Engineer: The target is an aspartyl protease family protein from a Candidatus Rokubacteria bacterium: MGQFSIKLRIWPAHTPEKGQQLEFLVDTGAAYTVVPRSILDAIGCLPSTKRTVVLPDGREEIWDLTYIVMALGGEEAPTPCLMGPSNGLTLLGAVTLEQFGLGVDPLHRRLVPVRAPIA

The starting nanobody, numbered sequentially rather than by an antibody scheme, is: QVQLQESGGGLVQSGGSLRLSCAASRNISSNFLIGWYRQAPGNQRELVASIFPGDYTTYVDSVKGRFTISRDIAENTVYLQMNSLNPEDTAVYYCKGVWFTRKGSEQYWGKGTQVTVSS

Predicted structure:
């Protein structure tokens, strides 16, 4: 059993008081962290650029990418975040894990430090 | 204590350009966020543009396409290139820096530089 969720606080860089705690599904198959757009809009995150995403049925869509600040493992850092469907999942992706120097221990369902970048 | 020093403000005619500089006393290579804000008389200070690690940028709608935020890591300086200025851009412009540490984040404001756009 490898999949698990963790609770993390996120906030927009310019208004940290609007932060909130979300439950993230850890998903190393996802390149970018994903947060529902309704949440990101409500806390005031602005889109920066766009990315092509591939849906499970093989269709491609273009989603906005923004930047959030995340508290993880006793550190705070900015991380790119896809603005996903408002009724969709909240995913913690590989880029964010690499930025925090973390890997996944699926046996113990936890994040662990790594000595070198995974990618 | 980090210090931020803005420069490059002044008087310019409508349609003109200015380049603001924000010199930092602390390294801006990683784990940072810098934004430009402005405050016109009688108004609240508002975000104008932000730059994140990886040179991801955001802009408010009123300046998109006219203003460009950038950085020079070697000079420890963030720039705001302002083109096609109009009188509504008249304000004191401030830079704000956020540095992320193991303990959290540290935030600093510059003292501001006046931009006046005449018709």
């Amino acid at each position: 059993m490898g999949q698990f969720s963790i609770k993390l606080r996120i906030w927009p860089a310019h208004t940290p008081e609007k932060g909130q705690q979300l439950e993230f599904l850890v998903d190393t198959g996802a390149a970018y962290t994903v947060v529902p757009r309704s949440i990101l809009d409500a806390i005031g995150c602005l889109p920066s650029t766009k990315r092509t995403v591939v849906l499970p049925d093989g269709r491609e869509e273009i989603w906005d990418l923004t930047y959030i600040v995340m508290a993880l493992g006793g550190e705070e850092a900015p991380t790119p975040c896809l603005m996903g469907p408002s009724n969709g999942l909240t995913l913690l992706g590989a880029v964010t894990l690499e930025q925090f120097g973390l890997g996944v221990d699926p046996l113990h369902r936890r994040l662990v430090p790594v000595r070198a970048p995974i990618a | 204590q980090v210090q931020l020093q803005e420069s490059g403000g002044g008087l310019v005619q409508s349609g003109g350009s200015l380049r603001l500089s924000c010199a930092a006393s602390r390294n801006i290579s990683s784990n940072f966020l810098i934004g430009w804000y402005r405050q016109a008389p009688g108004n609240q200070r508002e975000l104008v543009a932000s730059i994140f690690p990886g040179d991801y940028t955001t802009y408010v709608d009123s300046v998109k396409g006219r203003f460009t935020i950038s950085r020079d890591i070697a000079e420890n300086t963030v720039y705001l290139q302002m083109n096609s200025l109009n009188p509504e851009d008249t304000a004191v412009y401030y830079c704000k820096g956020v540095w992320f540490t193991r303990k959290g984040s540290e935030q600093y404001w510059g003292k501001g530089t006046q931009v006046t756009v005449s018709s």

Analyst: The structures and binding outcomes here are all predictions, with no experimental measurements behind them.

Engineer: The first step is T58S in the binder's CDR2, where threonine rests against target L46 and S48. Is the variant predicted to bind more tightly or more loosely than the start?

Analyst: More loosely, so the start remains our reference, the best design so far. No reliable binding pose emerges. Serine keeps the hydroxyl but lacks the methyl group, which probably supplies useful packing against L46.

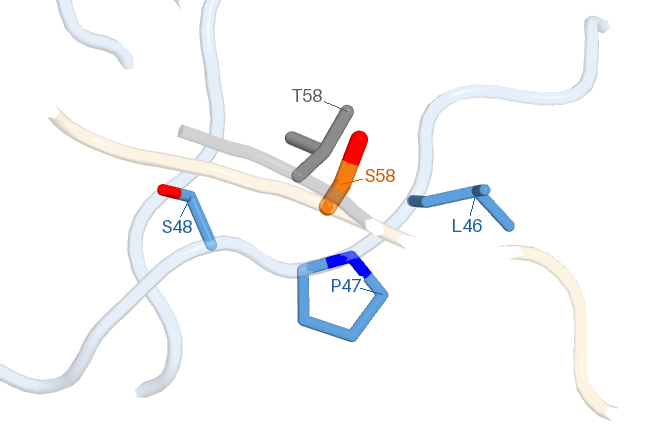
T58S beside target L46, P47 and S48, with the old side chain gray, the new one orange and target residues blue. In every panel, a dashed line is a polar contact in that particular model; the description keeps to bonds found in a majority of the models.

Engineer: Next come F52S and G104F together. Binder F52 touches target A13 and Y67, while G104 in CDR3 only grazes target E76. What is the verdict: tighter, looser or the same?

Analyst: Looser, by prediction, and the complex is too uncertain to read contacts from. Serine may be too polar for its neighbours, or the new phenylalanine may not fit, but the pair doesn't separate those explanations.

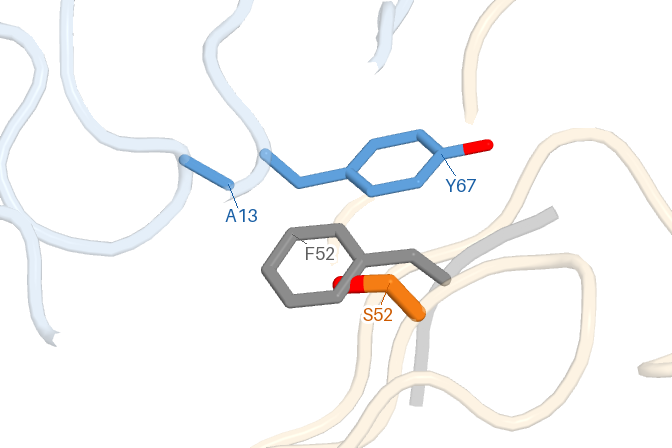
F52S with target A13 and Y67.

Engineer: Take F52A alone, replacing that same ring against target A13 and Y67. Is it favourable or unfavourable for binding?

Analyst: Favourable in the model, and it becomes the reference. A52 still touches Y67, which gains packing from binder L33 and a hydrogen bond from binder S50, while losing its bond to the backbone of binder P53. Binder Y56 picks up target P80 and gives up its T49 contact and R51 hydrogen bond. The smaller residue seems to let its neighbours settle around Y67.

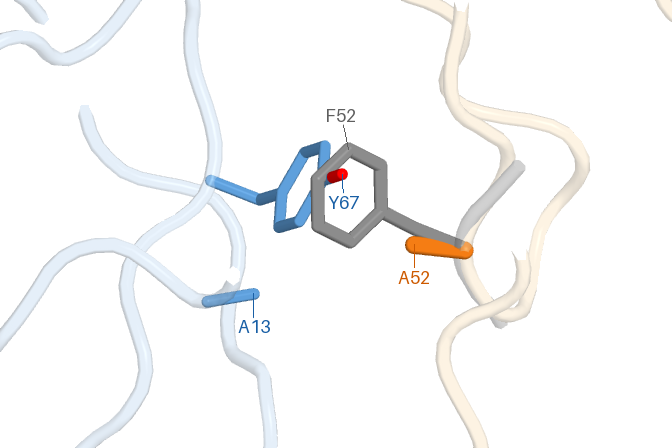
F52A with target A13 and Y67.

Engineer: Now Y56F with F100Y. Binder Y56 lies against target L65 and P80, and F100 in CDR3 covers target V69, E76 and P78. Does this bind more tightly or more loosely?

Analyst: It is expected to bind more loosely than the reference, with no dependable pose. One ring loses a hydroxyl and the other gains one. Burying a hydroxyl near V69 and P78 could be costly, though either mutation may be responsible.

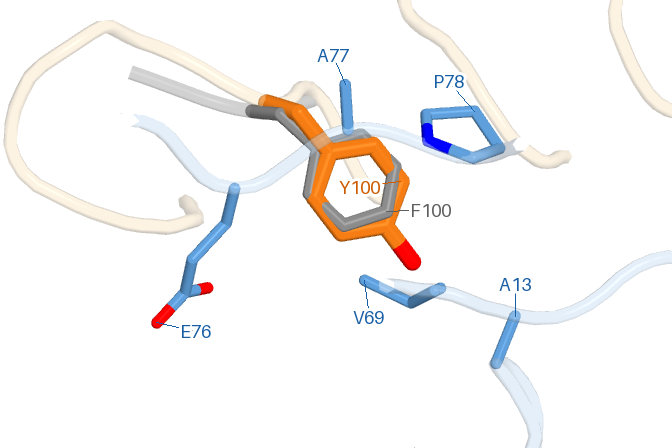
F100Y among target A13, V69, E76, A77 and P78.

Engineer: Give a verdict on F100V, which replaces the ring lying over target V69, E76 and P78.

Analyst: Far looser, as computed, and the binder's placement is unclear. Valine is still hydrophobic, so this patch probably needs the reach and broad face of the ring as well.

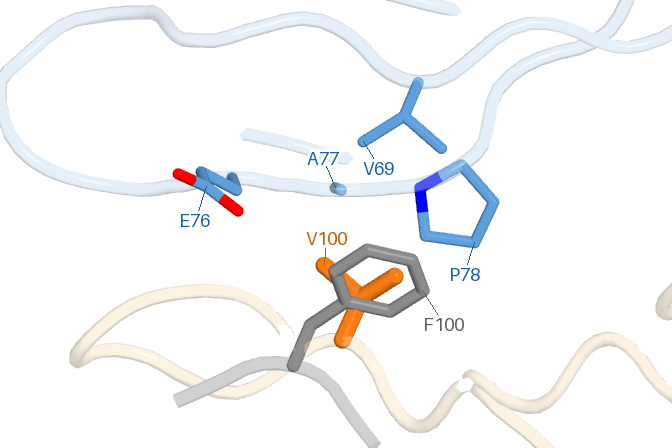
F100V with target V69, E76, A77 and P78.

Engineer: Binder P53 in CDR2 sits against target P78. Is P53I favourable or unfavourable?

Analyst: Strongly unfavourable for predicted binding. There is no trustworthy structure to inspect, but proline restricts the backbone and may hold CDR2 in a shape that isoleucine cannot maintain.

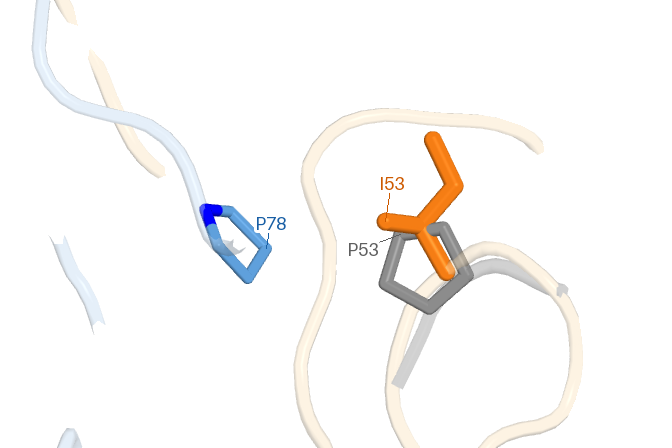
P53I next to target P78.

Engineer: This step combines T58S and F100K. In the reference, T58 meets target L46, S48 and Y67, and F100 meets target V69, E76 and P78. Does the pair bind more tightly or more loosely?

Analyst: Much more loosely, the prediction says, without a settled pose. Lysine could in principle pair with E76, but it likely brings a charge onto a largely nonpolar patch. T58S already hurt the starting design, so both may contribute.

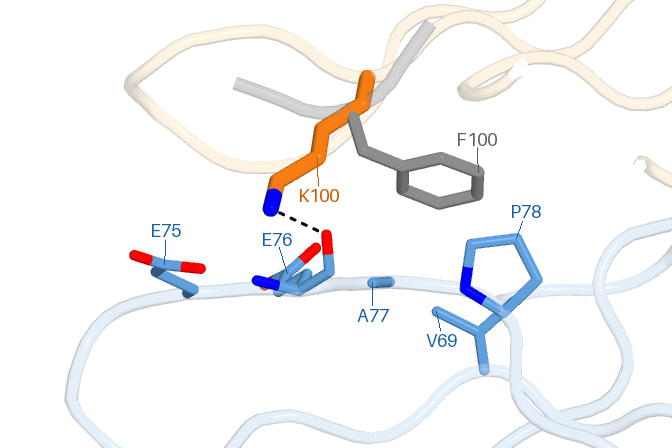
F100K with target V69, E75, E76, A77 and P78.

Engineer: What is the verdict on Y56F plus T58A? The tyrosine contacts target L65 and P80, and the threonine target L46, S48 and Y67.

Analyst: Looser in the model, with the new contacts unresolved. Alanine presumably leaves a gap at position 58, as serine might. Y56F has appeared only alongside other mutations, so its own effect is unknown.

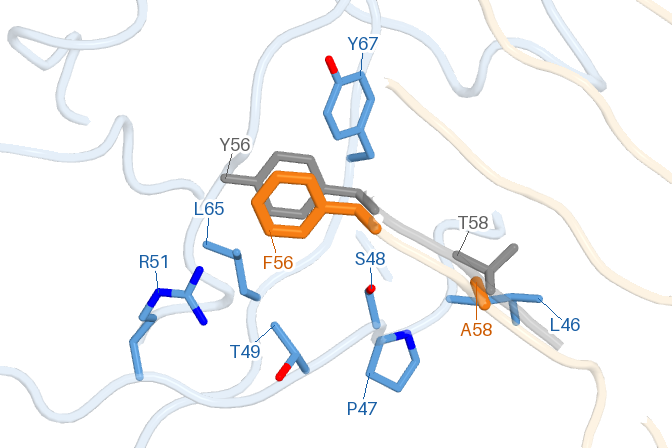
Y56F and T58A with target residues including L46, S48, L65 and Y67.

Engineer: T58D puts an acid where threonine touches target L46, S48 and Y67. Favourable or unfavourable?

Analyst: Predicted to be very unfavourable, and no convincing complex forms. A carboxylate would probably have to shed water beside leucine and tyrosine, with no positive charge among those partners to compensate.

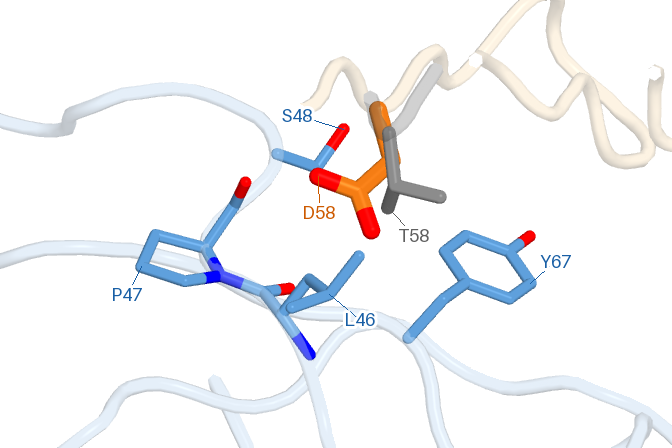
D58 replacing T58 beside target L46, P47, S48 and Y67.

Engineer: Next are I34L and T58I. Binder I34 in CDR1 has no consistent target contact, while T58 has target L46, S48 and Y67. Is binding tighter or looser?

Analyst: Tighter than the reference, as modelled, and both mutations carry forward. I58 keeps the same partners, and binder Y56 gains contact with Y67. Isoleucine branches near the backbone like threonine but offers more nonpolar surface, which plausibly suits L46 and Y67. An indirect contribution from I34L can't be excluded.

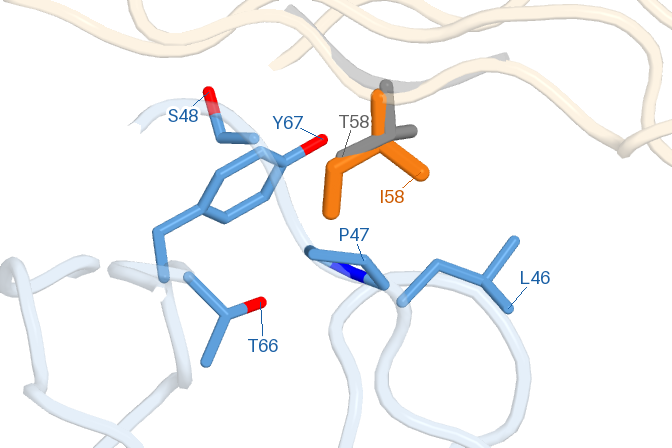
T58I with target L46, P47, S48, T66 and Y67.

Engineer: Binder A52 leans on target Y67. Your verdict on A52I?

Analyst: Far looser by prediction, with no credible pose. A bulky, branched side chain may crowd Y67. The starting design accommodated a flat phenylalanine here, so shape probably matters along with size.

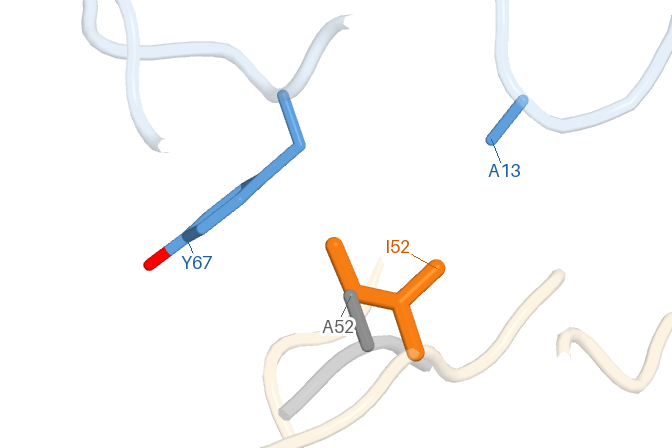
A52I with target A13 and Y67.

Engineer: L33V shortens a CDR1 residue that touches target A13, Y67 and P78. Is that favourable or unfavourable?

Analyst: Favourable for computed binding, making this the new reference. V33 touches the same residues, so the contacts don't explain the gain. The more compact side chain may simply fit with less strain.

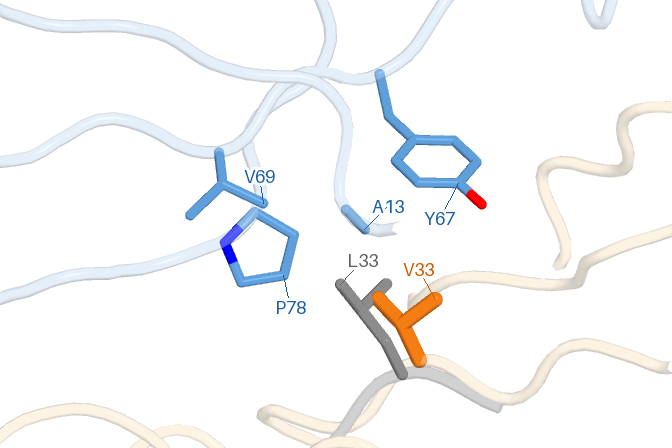
L33V among target A13, Y67, V69 and P78.

Engineer: Binder T57 makes a backbone hydrogen bond to target S48. Does T57A bind more tightly or more loosely?

Analyst: Neither; it is predicted to bind about as well, and the reference keeps threonine. A57 makes the same bond, which likely explains the tolerance, since a main-chain interaction needn't depend on the threonine side chain.

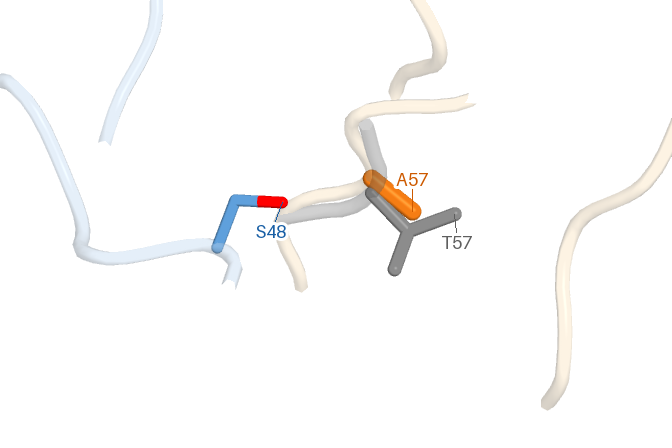
T57A beside target S48.

Engineer: Give a verdict on T57N with I58M. T57 has that backbone bond, and I58 nestles against target L46, S48 and Y67.

Analyst: Looser, according to the prediction. N57 preserves the bond. M58 keeps L46 and Y67 but trades S48 for target C45, and binder Y56 loses a contact with target T49 that seems to come and go. Flexible methionine may fill the site less snugly, although asparagine could share the blame.

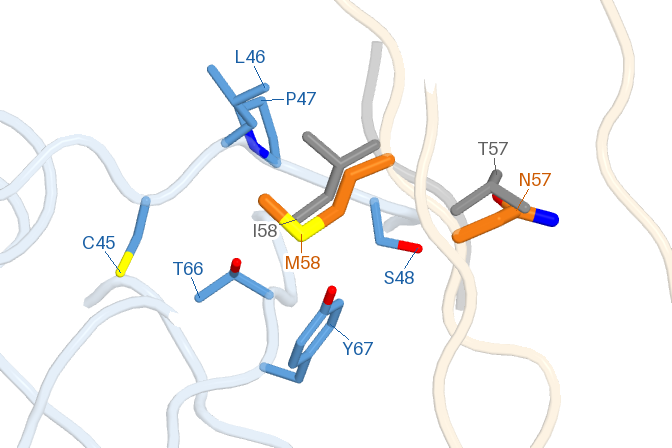
I58M and T57N with target C45, L46, P47, S48, T66 and Y67.

Engineer: Now V33D and T57Y. The valine touches target A13, Y67 and P78, and the threonine's backbone bonds to target S48. Favourable or unfavourable?

Analyst: Highly unfavourable in the model, leaving the binding geometry uncertain. Aspartate among those largely nonpolar partners is the likelier cause, but tolerance of alanine at 57 doesn't establish that tyrosine fits there.

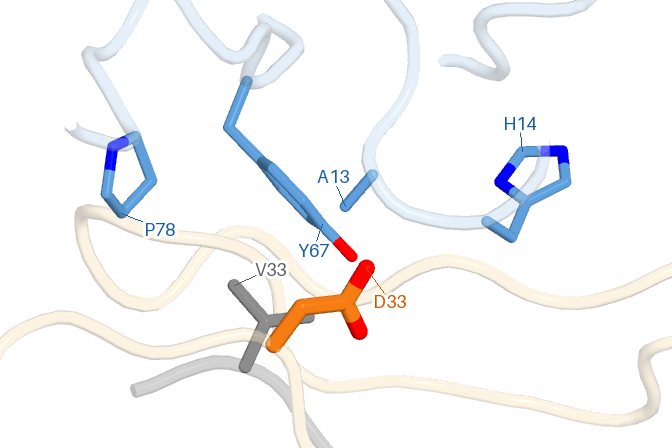
V33D laid onto the earlier design's pose, with target A13, H14, Y67 and P78.

Engineer: F100V comes up again, now in a reference where the ring contacts target V69, E76, A77 and P78. Does it bind more tightly or more loosely here?

Analyst: Much more loosely, again as a prediction. V100 keeps E76, A77 and P78 but no longer reaches V69. Binder Y37 gains packing and a hydrogen bond with target H14, binder S50 also touches H14, and binder Y56 loses target T49. The gains apparently cannot replace a ring that spans the whole patch.

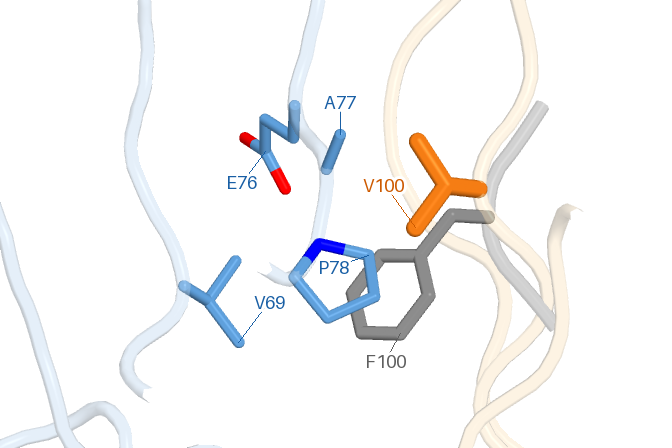
F100V against target V69, E76, A77 and P78.

Engineer: S29L and F32S change CDR1 residues that make no lasting contact with the target. Tighter, looser or the same?

Analyst: Tighter, as computed, and both join the reference. Neither new residue steadily touches the target, although the hydrogen bond from binder S105 to target E76, present in the start, reappears. An effect on loop shape is possible, but the contacts show neither how the gain arises nor which mutation matters.

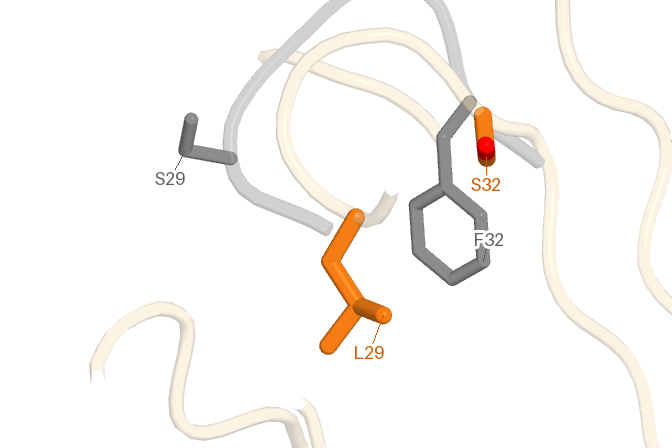
F32S and S29L, with no target residue close enough to be drawn.

Engineer: I58Y places a ring where isoleucine meets target L46, S48 and Y67. Is it favourable or unfavourable?

Analyst: Markedly unfavourable for expected binding, so isoleucine stays. The variant has no well-defined pose. Tyrosine is probably too long and rigid for the space between those residues.

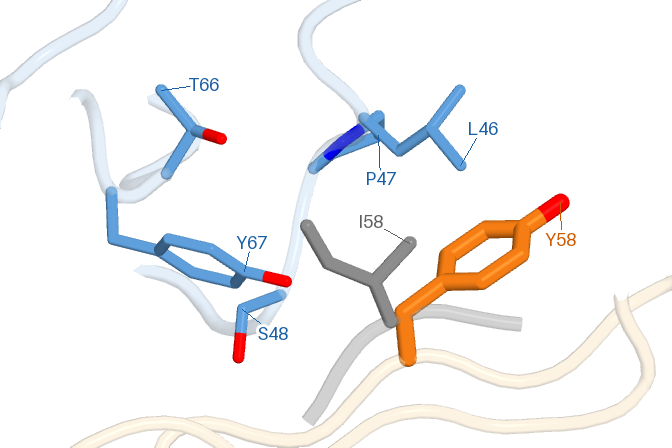
I58Y with target L46, P47, S48, T66 and Y67.

Engineer: Which design is best overall?

Analyst: The one carrying S29L, F32S, L33V, I34L, F52A and T58I. It is predicted to bind far better than the start, and its interface is modelled with confidence. Its sequence is: QVQLQESGGGLVQSGGSLRLSCAASRNILSNSVLGWYRQAPGNQRELVASIAPGDYTIYVDSVKGRFTISRDIAENTVYLQMNSLNPEDTAVYYCKGVWFTRKGSEQYWGKGTQVTVSS

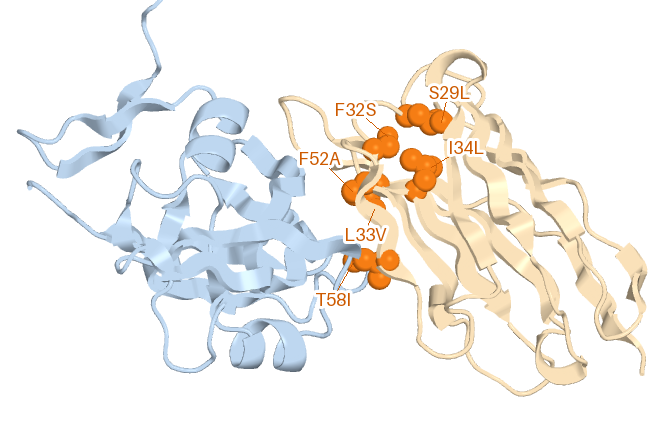
The whole final complex, with the target pale blue, the binder pale orange and side chains that differ from the start as orange spheres.

Engineer: What does this target want from a binder?

Analyst: The predictions favour closely fitted nonpolar side chains around target Y67: valine at binder position 33, alanine at 52 and isoleucine at 58, though that isoleucine arrived together with I34L. They also favour keeping binder P53 against target P78, and binder F100 across target V69, E76, A77 and P78.

Around that core in the final model, binder Y56 covers target L65 and P80, and binder L47 touches target H14. Hydrogen bonds run from binder Y37 and S50 to target H14, from S50 to target Y67, and from binder S105 to target E76. Position 57 bonds to target S48 through its backbone and accepts alanine.

The predictions argue against isoleucine at 52 or 53, valine at 100, and serine, aspartate or tyrosine at 58. Charges at 33 and 100 also look risky, although that evidence comes only from paired mutations. Hydrophobic character alone doesn't appear sufficient, since each of these sites favours a particular size and shape.